# Minibinder variants against the transcriptional repressor NrdR

Target, NrdR: MKCPYCGCTESRVKDSRDIGDAIHRRRECDHCKGRFSTYERVEKAPLMVIKSDQRREAFDRMKLYVGLRKACEKRPLPASEIEKAVEEIEQALDRSGKQEIPSSMIGELVMERLRLLDKIAYIRFASVYHSFTDVETMFEEMQKLMHKDSKSDPHSQVPQPHEQKVE

Starting binder: GLNYRIFQTALSILRKARAVEERDPSARNRRMGRRIVRAIARVLDEDPDLQELADLIREAEDAGVRADLREYLALAREAAAQ

Predicted starting complex, target first:
């Protein structure tokens, strides 16, 4: 392990701790006595996204976050709810066990979370994601979103006076 | 809110355009419908084509659709000014 201060390759581990997803080690250089820390993690191939044109690109958590922020722009949602949605999508992708996923799967996970989080943000994202091409399809999808059905969404449909007014 | 009005007007346009296509399923009306869908989708994605909306207003034959498109253009302009 090369010392970051003097370049010597001889050092001692003074302490090792398991921090869940890594081993944190404190080291002391045998030459300059400089102290530094290292982390040892399992190397994992990045999750790959298969685009509609069959290109592969690495999954980018920040790109997902930015897309959700854009869909939720001007909505009365705290940043913590958007971050939570990103985390839930990442967990769902990890649980799939796949190393390559179609971008459509990410889109469907986003739409599922947005539907629960904010119906206006959902339709903004869905209008782009589904590439609506005909009046009947877009009308039916938007009508479903604007038509309240408390039986199908027990979590995100808090009984509020405004729901009574809208109906 | 402004976003609520945008969605409600978009739904009204689509309802009326659907009715037009059901009464007269011509190639002209189907093409008009596809243009309407694209224009609405762009406003919802905050990337409006204001010229396309203006063209749709001029070319729409149904008075209800035309009136709602005028309202939608005004809402799109208001949103863009913010």
């Amino acid at each position: 392990m090369k010392c970051p201060y003097c370049g010597c390759t001889e050092s001692r581990v003074k302490d090792s701790r398991d921090i869940g997803d890594a081993i944190h080690r404190r080291r002391e250089c045998d030459h300059c006595k400089g102290r530094f820390s290292t982390y040892e993690r399992v190397e994992k191939a990045p999750l790959m996204v298969i685009k509609s044109d069959q290109r592969r690109e690495a999954f980018d958590r920040m790109k997902l976050y930015v897309g959700l922020r854009k869909a939720c722009e001007k909505r009365p949602l705290p940043a913590s709810e958007i971050e939570k949605a990103v985390e839930e999508i990442e967990q769902a992708l990890d649980r799939s066990g796949k190393q390559e996923i179609p971008s459509s799967m990410i889109g469907e996970l986003v739409m599922e979370r947005l539907r629960l989080l904010d119906k206006i943000a959902y339709i903004r994202f869905a209008s782009v994601y589904h590439s609506f091409t005909d009046v009947e399809t877009m009308f039916e999808e938007m009508q479903k979103l604007m038509h309240k059905d408390s039986k199908s969404d027990p979590h995100s449909q808090v009984p509020q006076p405004h729901e009574q007014k809208v109906e | 809110g402004l976003n609520y009005r945008i969605f409600q007007t978009a739904l009204s346009i689509l309802r009326k355009a659907r009715a037009v296509e059901e009464r007269d399923p011509s190639a002209r009306n189907r093409r008009m419908g596809r243009r309407i869908v694209r224009a609405i989708a762009r406003v919802l994605d905050e990337d409006p084509d204001l010229q396309e909306l203006a063209d749709l207003i001029r070319e729409a034959e149904d008075a209800g659709v035309r009136a709602d498109l005028r309202e939608y253009l005004a809402l799109a302009r208001e949103a863009a000014a913010q």

Nothing here is measured in the lab: every structure and every effect is a computed prediction.

## R15->Q/A41->M

On binder helix 1, R15 rests against target F139. On helix 2, A41 only grazes target S127 and M138. When assessed, this mutant is predicted to underperform the starting design by a wide margin. It has no reliable modelled placement, so contacts cannot explain the loss or assign it to either substitution.

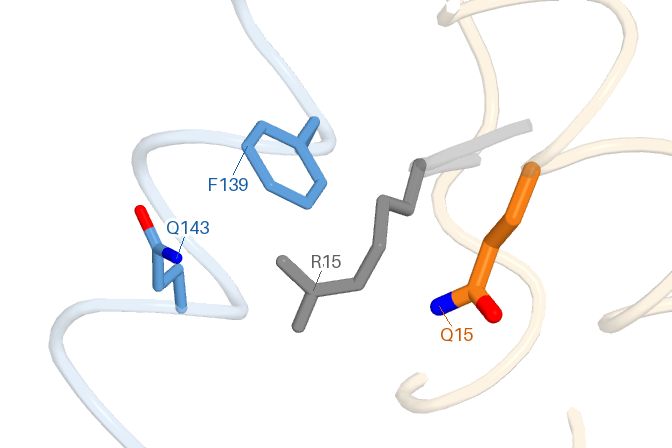
R15->Q overlaid on the earlier pose, with the old side chain gray, the new one orange, and target F139 and Q143 blue. These views use one predicted model apiece and draw its polar contacts as dashes; only those that persist from model to model count as bonds in the text.

## L14->M/A79->Y

Binder L14, on helix 1, sits against target V135, M138 and F139, while A79 on helix 4 makes no lasting contact. Binding-wise, the variant is predicted to be severely impaired. Its position on the target is uncertain. Methionine may fit this hydrophobic patch less well than branched leucine, but the tyrosine could also be responsible.

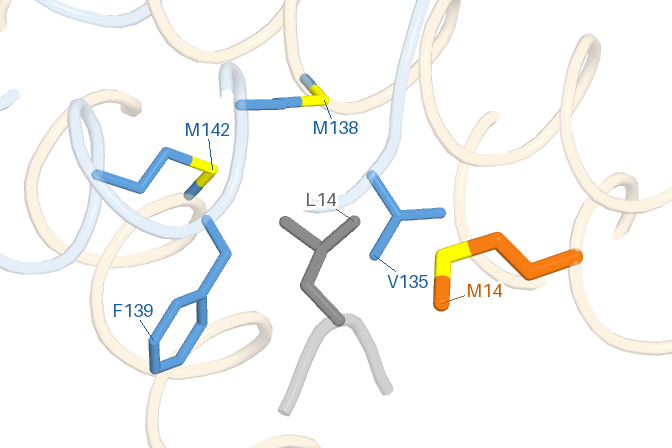
L14->M overlaid on the earlier pose, beside target V135, M138, F139 and M142.

## N3->D/Y4->E

Near the start of binder helix 1, N3 brushes target R75 and I120, and Y4 lies against target M146. Scoring the pair suggests better predicted binding, and this becomes the best design so far. D3 forms a salt bridge with target R75 and leans on I120, while E4 trades the methionine contact for a salt bridge with target K119. Acidic side chains probably suit these basic neighbours, though the two contributions cannot be separated.

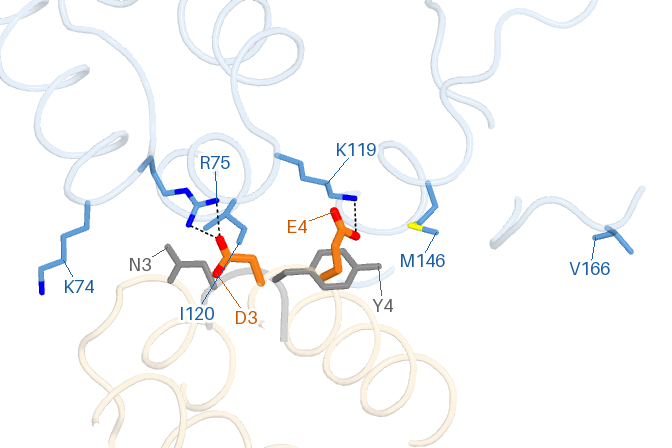
N3->D/Y4->E, with target residues including R75, K119, I120 and M146.

## F7->W

Binder F7, on helix 1, nestles among target K119, M142, L145 and M146. On assessment, the mutant is expected to underperform the best design so far. W7 keeps those partners and adds target I123, but binder D3 loses its salt bridge to target R75, and binder L44 its backbone hydrogen bond to target R124. The larger ring may push the binder out of register.

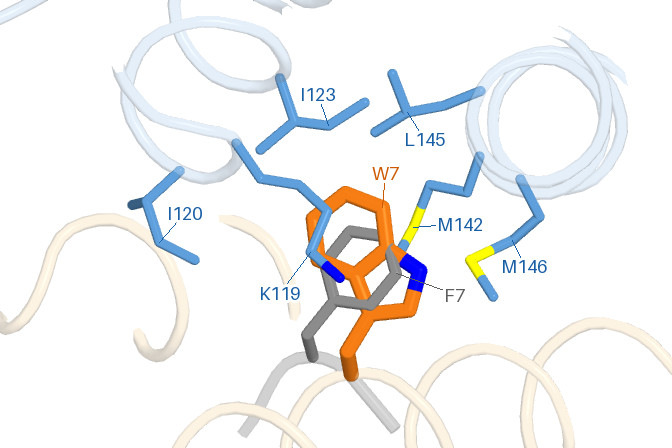
F7->W among target K119, I120, I123, M142, L145 and M146.

## D3->E/R15->D

Binder D3 pairs with target R75 and touches I120, and binder R15 lies on target F139. Predicted binding is essentially unchanged, and neither substitution is kept. Both new residues retain the old partners. This suggests that position 3 accepts either acid, and that the contact at position 15 needs no positive charge.

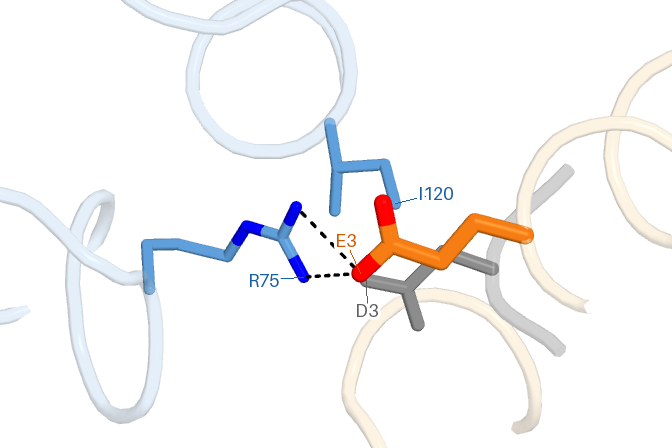
D3->E beside target R75 and I120.

## F7->Y

This substitution adds a hydroxyl to binder F7, whose ring meets target K119, M142, L145 and M146. The prediction suggests poorer binding, so phenylalanine stays. Y7 hydrogen-bonds to the backbone of target M142 and reaches I123, but leaves K119 and L145. Elsewhere, target R124 switches its salt bridge from binder D45 to D3. Accommodating the hydroxyl may cost more than the hydrogen bond returns.

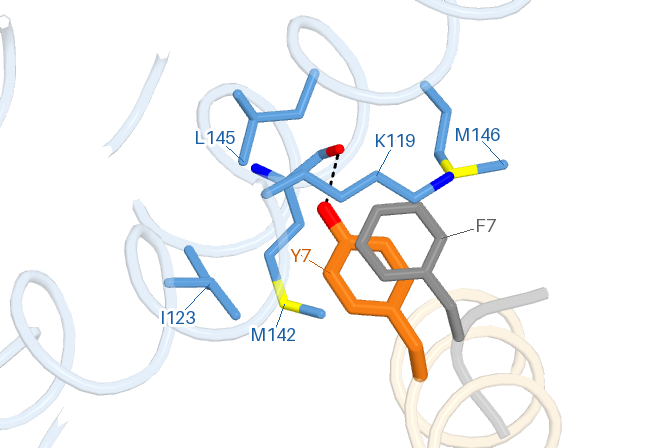
F7->Y among target K119, I123, M142, L145 and M146.

## G33->F/A41->Y

Two small residues on binder helix 2 become aromatic: G33, which skims target V135, and A41, which skims target M138. Assessed together, they are predicted to leave the binder far behind the best design so far. No dependable bound arrangement emerges. Crowding is plausible, but cannot be traced to one ring.

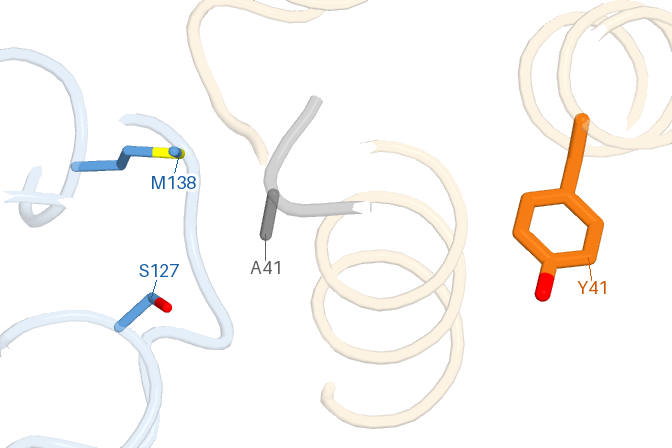
A41->Y overlaid on the earlier pose, near target S127 and M138.

## A41->M

Binder A41, just within reach of target M138, now changes alone. Binding-wise, the variant is predicted to be improved, and M41 joins D3 and E4 in the best design so far. The methionine contacts target I123, S127, F132 and M138, probably filling space that alanine leaves empty. Its earlier poor showing comes alongside R15->Q and without the acids at positions 3 and 4, so context appears to matter.

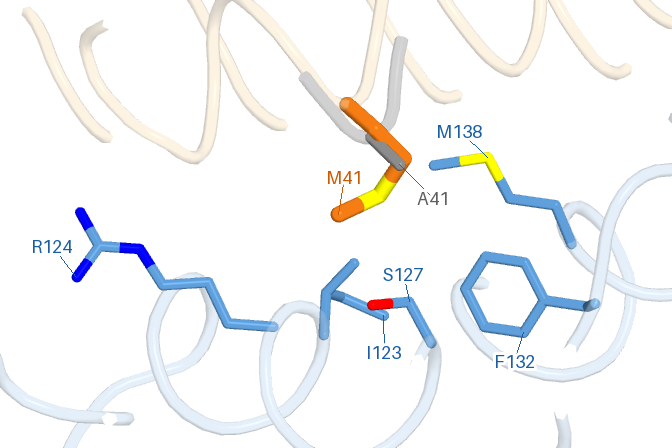
A41->M among target I123, R124, S127, F132 and M138.

## R18->P

Binder R18, on helix 1, forms a salt bridge with target E136 and lies along F139. Scoring suggests much poorer predicted binding, and arginine is retained. P18 has no steady partner, and binder E21 loses touch with target V135. Proline lacks the backbone NH that a helix needs for hydrogen bonding, so distortion may compound the lost contacts.

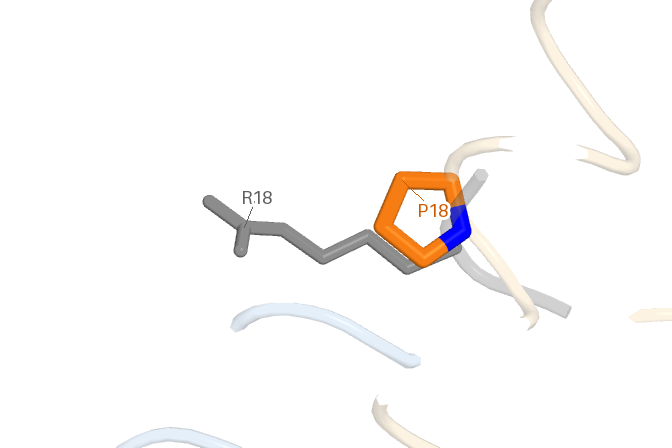
R18->P, with the old binder overlaid on the new pose and no target residue near enough to draw.

## L11->G/V37->W

Binder L11, on helix 1, meets target F139, M142 and M146. Binder V37, on helix 2, meets target T133, D134, V135 and M138. When assessed, the mutant is predicted to fall far short of the best design so far. G11 scarcely reaches the leucine's partners, while W37 gains target F132 but loses D134 and V135. A gap on one helix, excess bulk on the other, or both could explain the loss.

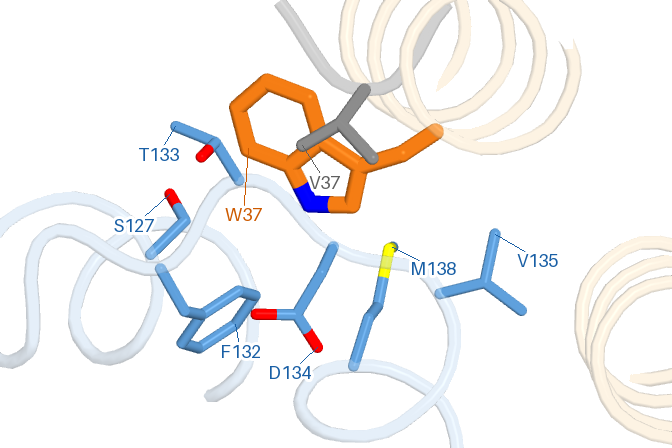
V37->W beside target S127, F132, T133, D134, V135 and M138.

## D24->N

D24 sits in a binder loop without any consistent target contact. In terms of binding, the variant is predicted to be about the same, and it is not carried forward. N24 also stays clear of the target, which probably explains why removing the charge matters little.

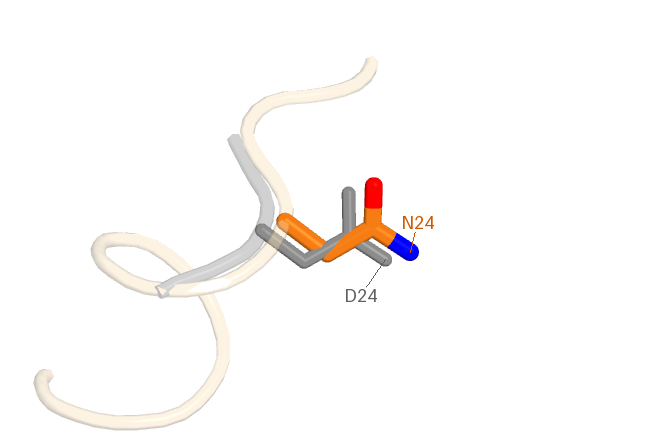
D24->N, with no target residue close enough to show.

## G33->S

On binder helix 2, G33 makes only glancing contact with target V135. The computed result points to poorer binding, so glycine stays. S33 presses against V135, but binder E21 loses that same partner and binder M41 loses target F132. Even a small side chain here may hinder the helix's close approach.

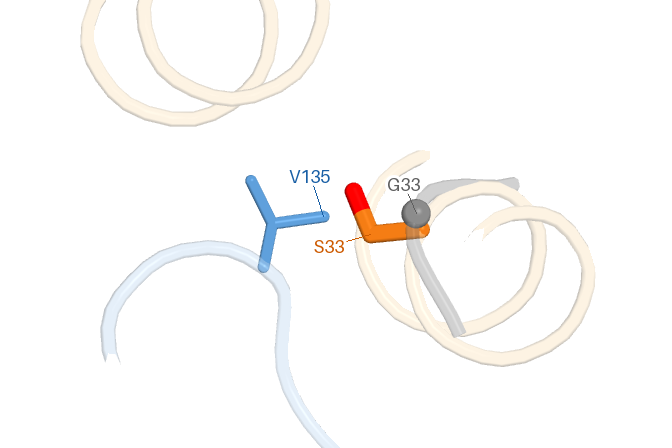
G33->S next to target V135.

## R18->Y/L44->V

Binder R18 engages target E136 and F139. Binder L44, on helix 2, touches target I120 and I123 and makes a backbone hydrogen bond to R124. On assessment, this mutant is expected to greatly underperform the best design so far. It cannot be placed reliably, leaving its contacts unknown. Tyrosine cannot form the salt bridge, and valine is shorter and less suited to helices than leucine, so either could contribute.

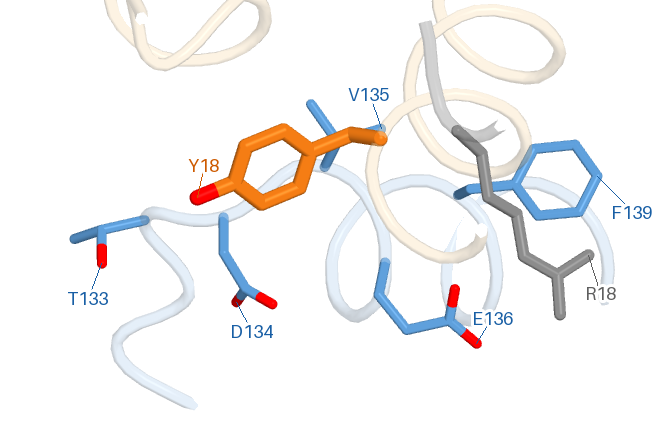
R18->Y overlaid on the earlier pose, near target T133, D134, V135, E136 and F139.

## R34->H

Binder R34, on helix 2, lightly brushes target T133. Binding-wise, the prediction is essentially unchanged, and arginine remains. H34 settles against T133 and hydrogen-bonds to its backbone. That bond may merely replace one with water, giving little net benefit.

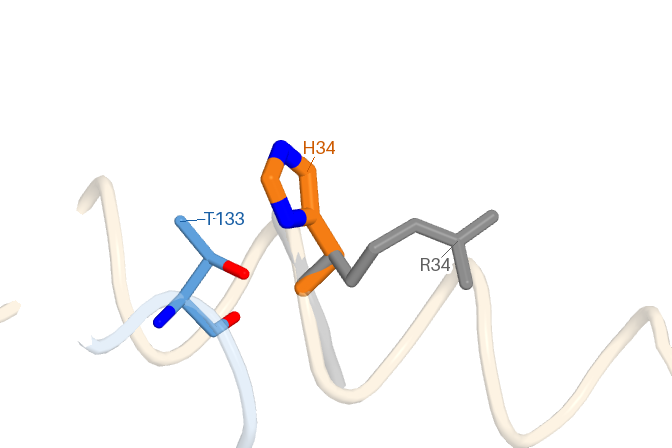
R34->H next to target T133.

## R15->L

Binder R15 leans on the ring of target F139. Scoring the leucine mutant suggests little change in predicted binding, so it is not adopted. L15 touches the same ring, as aspartate does in D3->E/R15->D. This contact seems to tolerate quite different side chains.

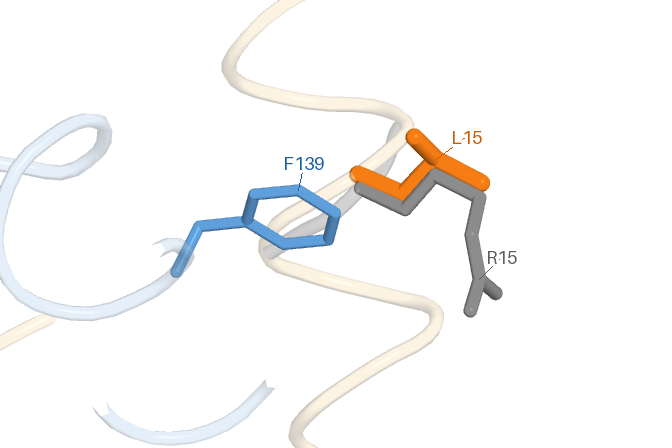
R15->L next to target F139.

## E4->R/L11->G

Binder E4 pairs with target K119, and binder L11 covers target F139, M142 and M146. Once assessed, the mutant is predicted to perform like the best design so far, which stays in place. R4 has no stable partner and G11 only grazes M142, so the contacts do not explain this tolerance. The result casts suspicion on the tryptophan in L11->G/V37->W, although neither mutant isolates it.

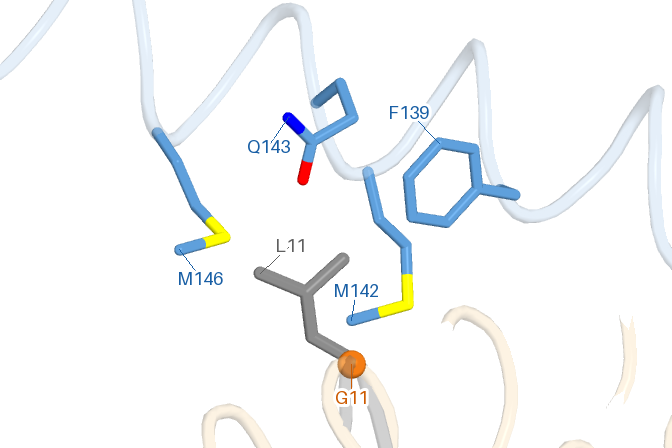
L11->G beside target F139, M142, Q143 and M146.

## F7->L

Binder F7, set against target K119, M142, L145 and M146, becomes aliphatic. Predicted binding is improved, and L7 enters the best design so far. It contacts target K119, I120 and M146, while binder A10 and L14 gain target M142 and binder L11 gains target Q143. Since both larger aromatics fare worse than phenylalanine, a compact side chain probably lets helix 1 seat more closely.

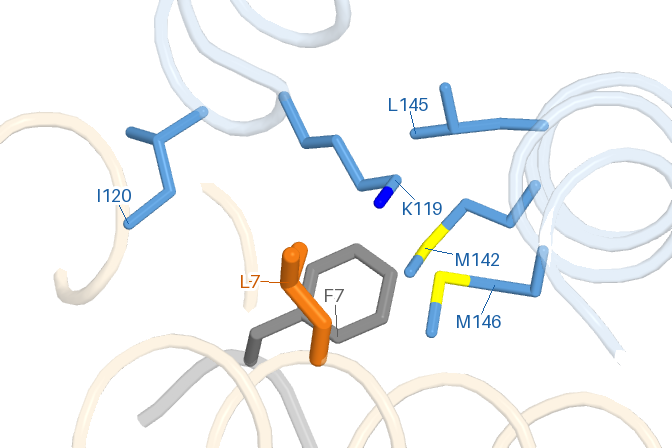
F7->L among target K119, I120, M142, L145 and M146.

## M41->Y

Binder M41 now touches target I123, S127 and M138. Scoring suggests weaker predicted binding with tyrosine, so methionine is kept. Y41 holds those partners and adds target F132, but binder V37 loses its own contact with F132. The rigid ring may displace a neighbour where flexible methionine can adapt.

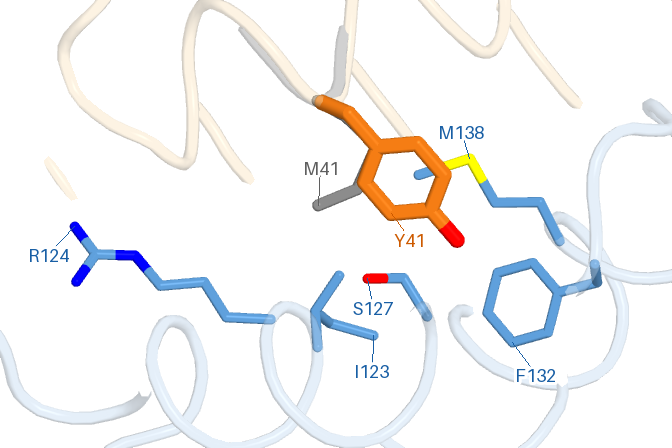
M41->Y among target I123, R124, S127, F132 and M138.

## The design with N3->D/Y4->E/F7->L/A41->M

The best design overall carries these four substitutions. It is predicted to bind far better than the start, with a confidently modelled interface.

Final binder: GLDERILQTALSILRKARAVEERDPSARNRRMGRRIVRAIMRVLDEDPDLQELADLIREAEDAGVRADLREYLALAREAAAQ

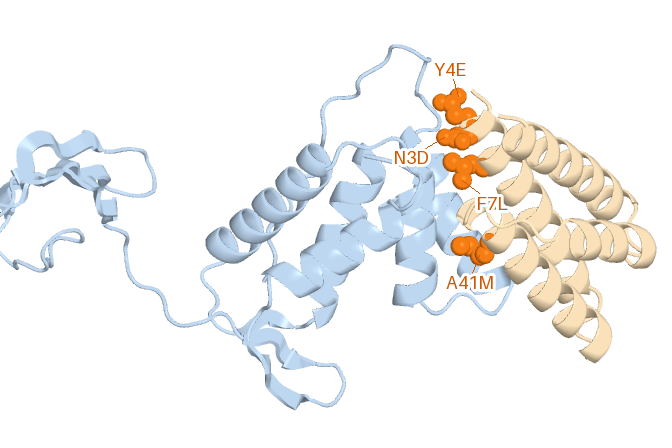
The whole final complex, with the target pale blue, the binder pale orange, and side chains that differ from the start as orange spheres.

## What NrdR wants from a binder

The predictions favor a hydrophobic face spread over two helices. Binder L7, L11, L14, V37, M41 and L44 cover a target surface that includes I120, I123, V135, M138, F139, M142 and M146. The clearest preferences come from single substitutions: leucine over aromatics at binder position 7, methionine over alanine or tyrosine at 41, and glycine over serine at 33. The case for keeping binder L14, V37 and L44 rests on paired substitutions, and the evidence for L11 is mixed.

Around this face, the predictions favor complementary charges: an acid at binder position 3 for target R75, and arginine at 18 for target E136. Binder D45 and E46 pair with target R124, though neither is varied. An acid at position 4 is less clearly needed, as its salt bridge is absent from the final model. Binder positions 15, 24 and 34 tolerate some change.

The predictions argue against proline at position 18 and against large rings at closely fitted sites. An added contact can cost others nearby, so the favored side chains appear to be those that fill the available space while leaving both helices seated.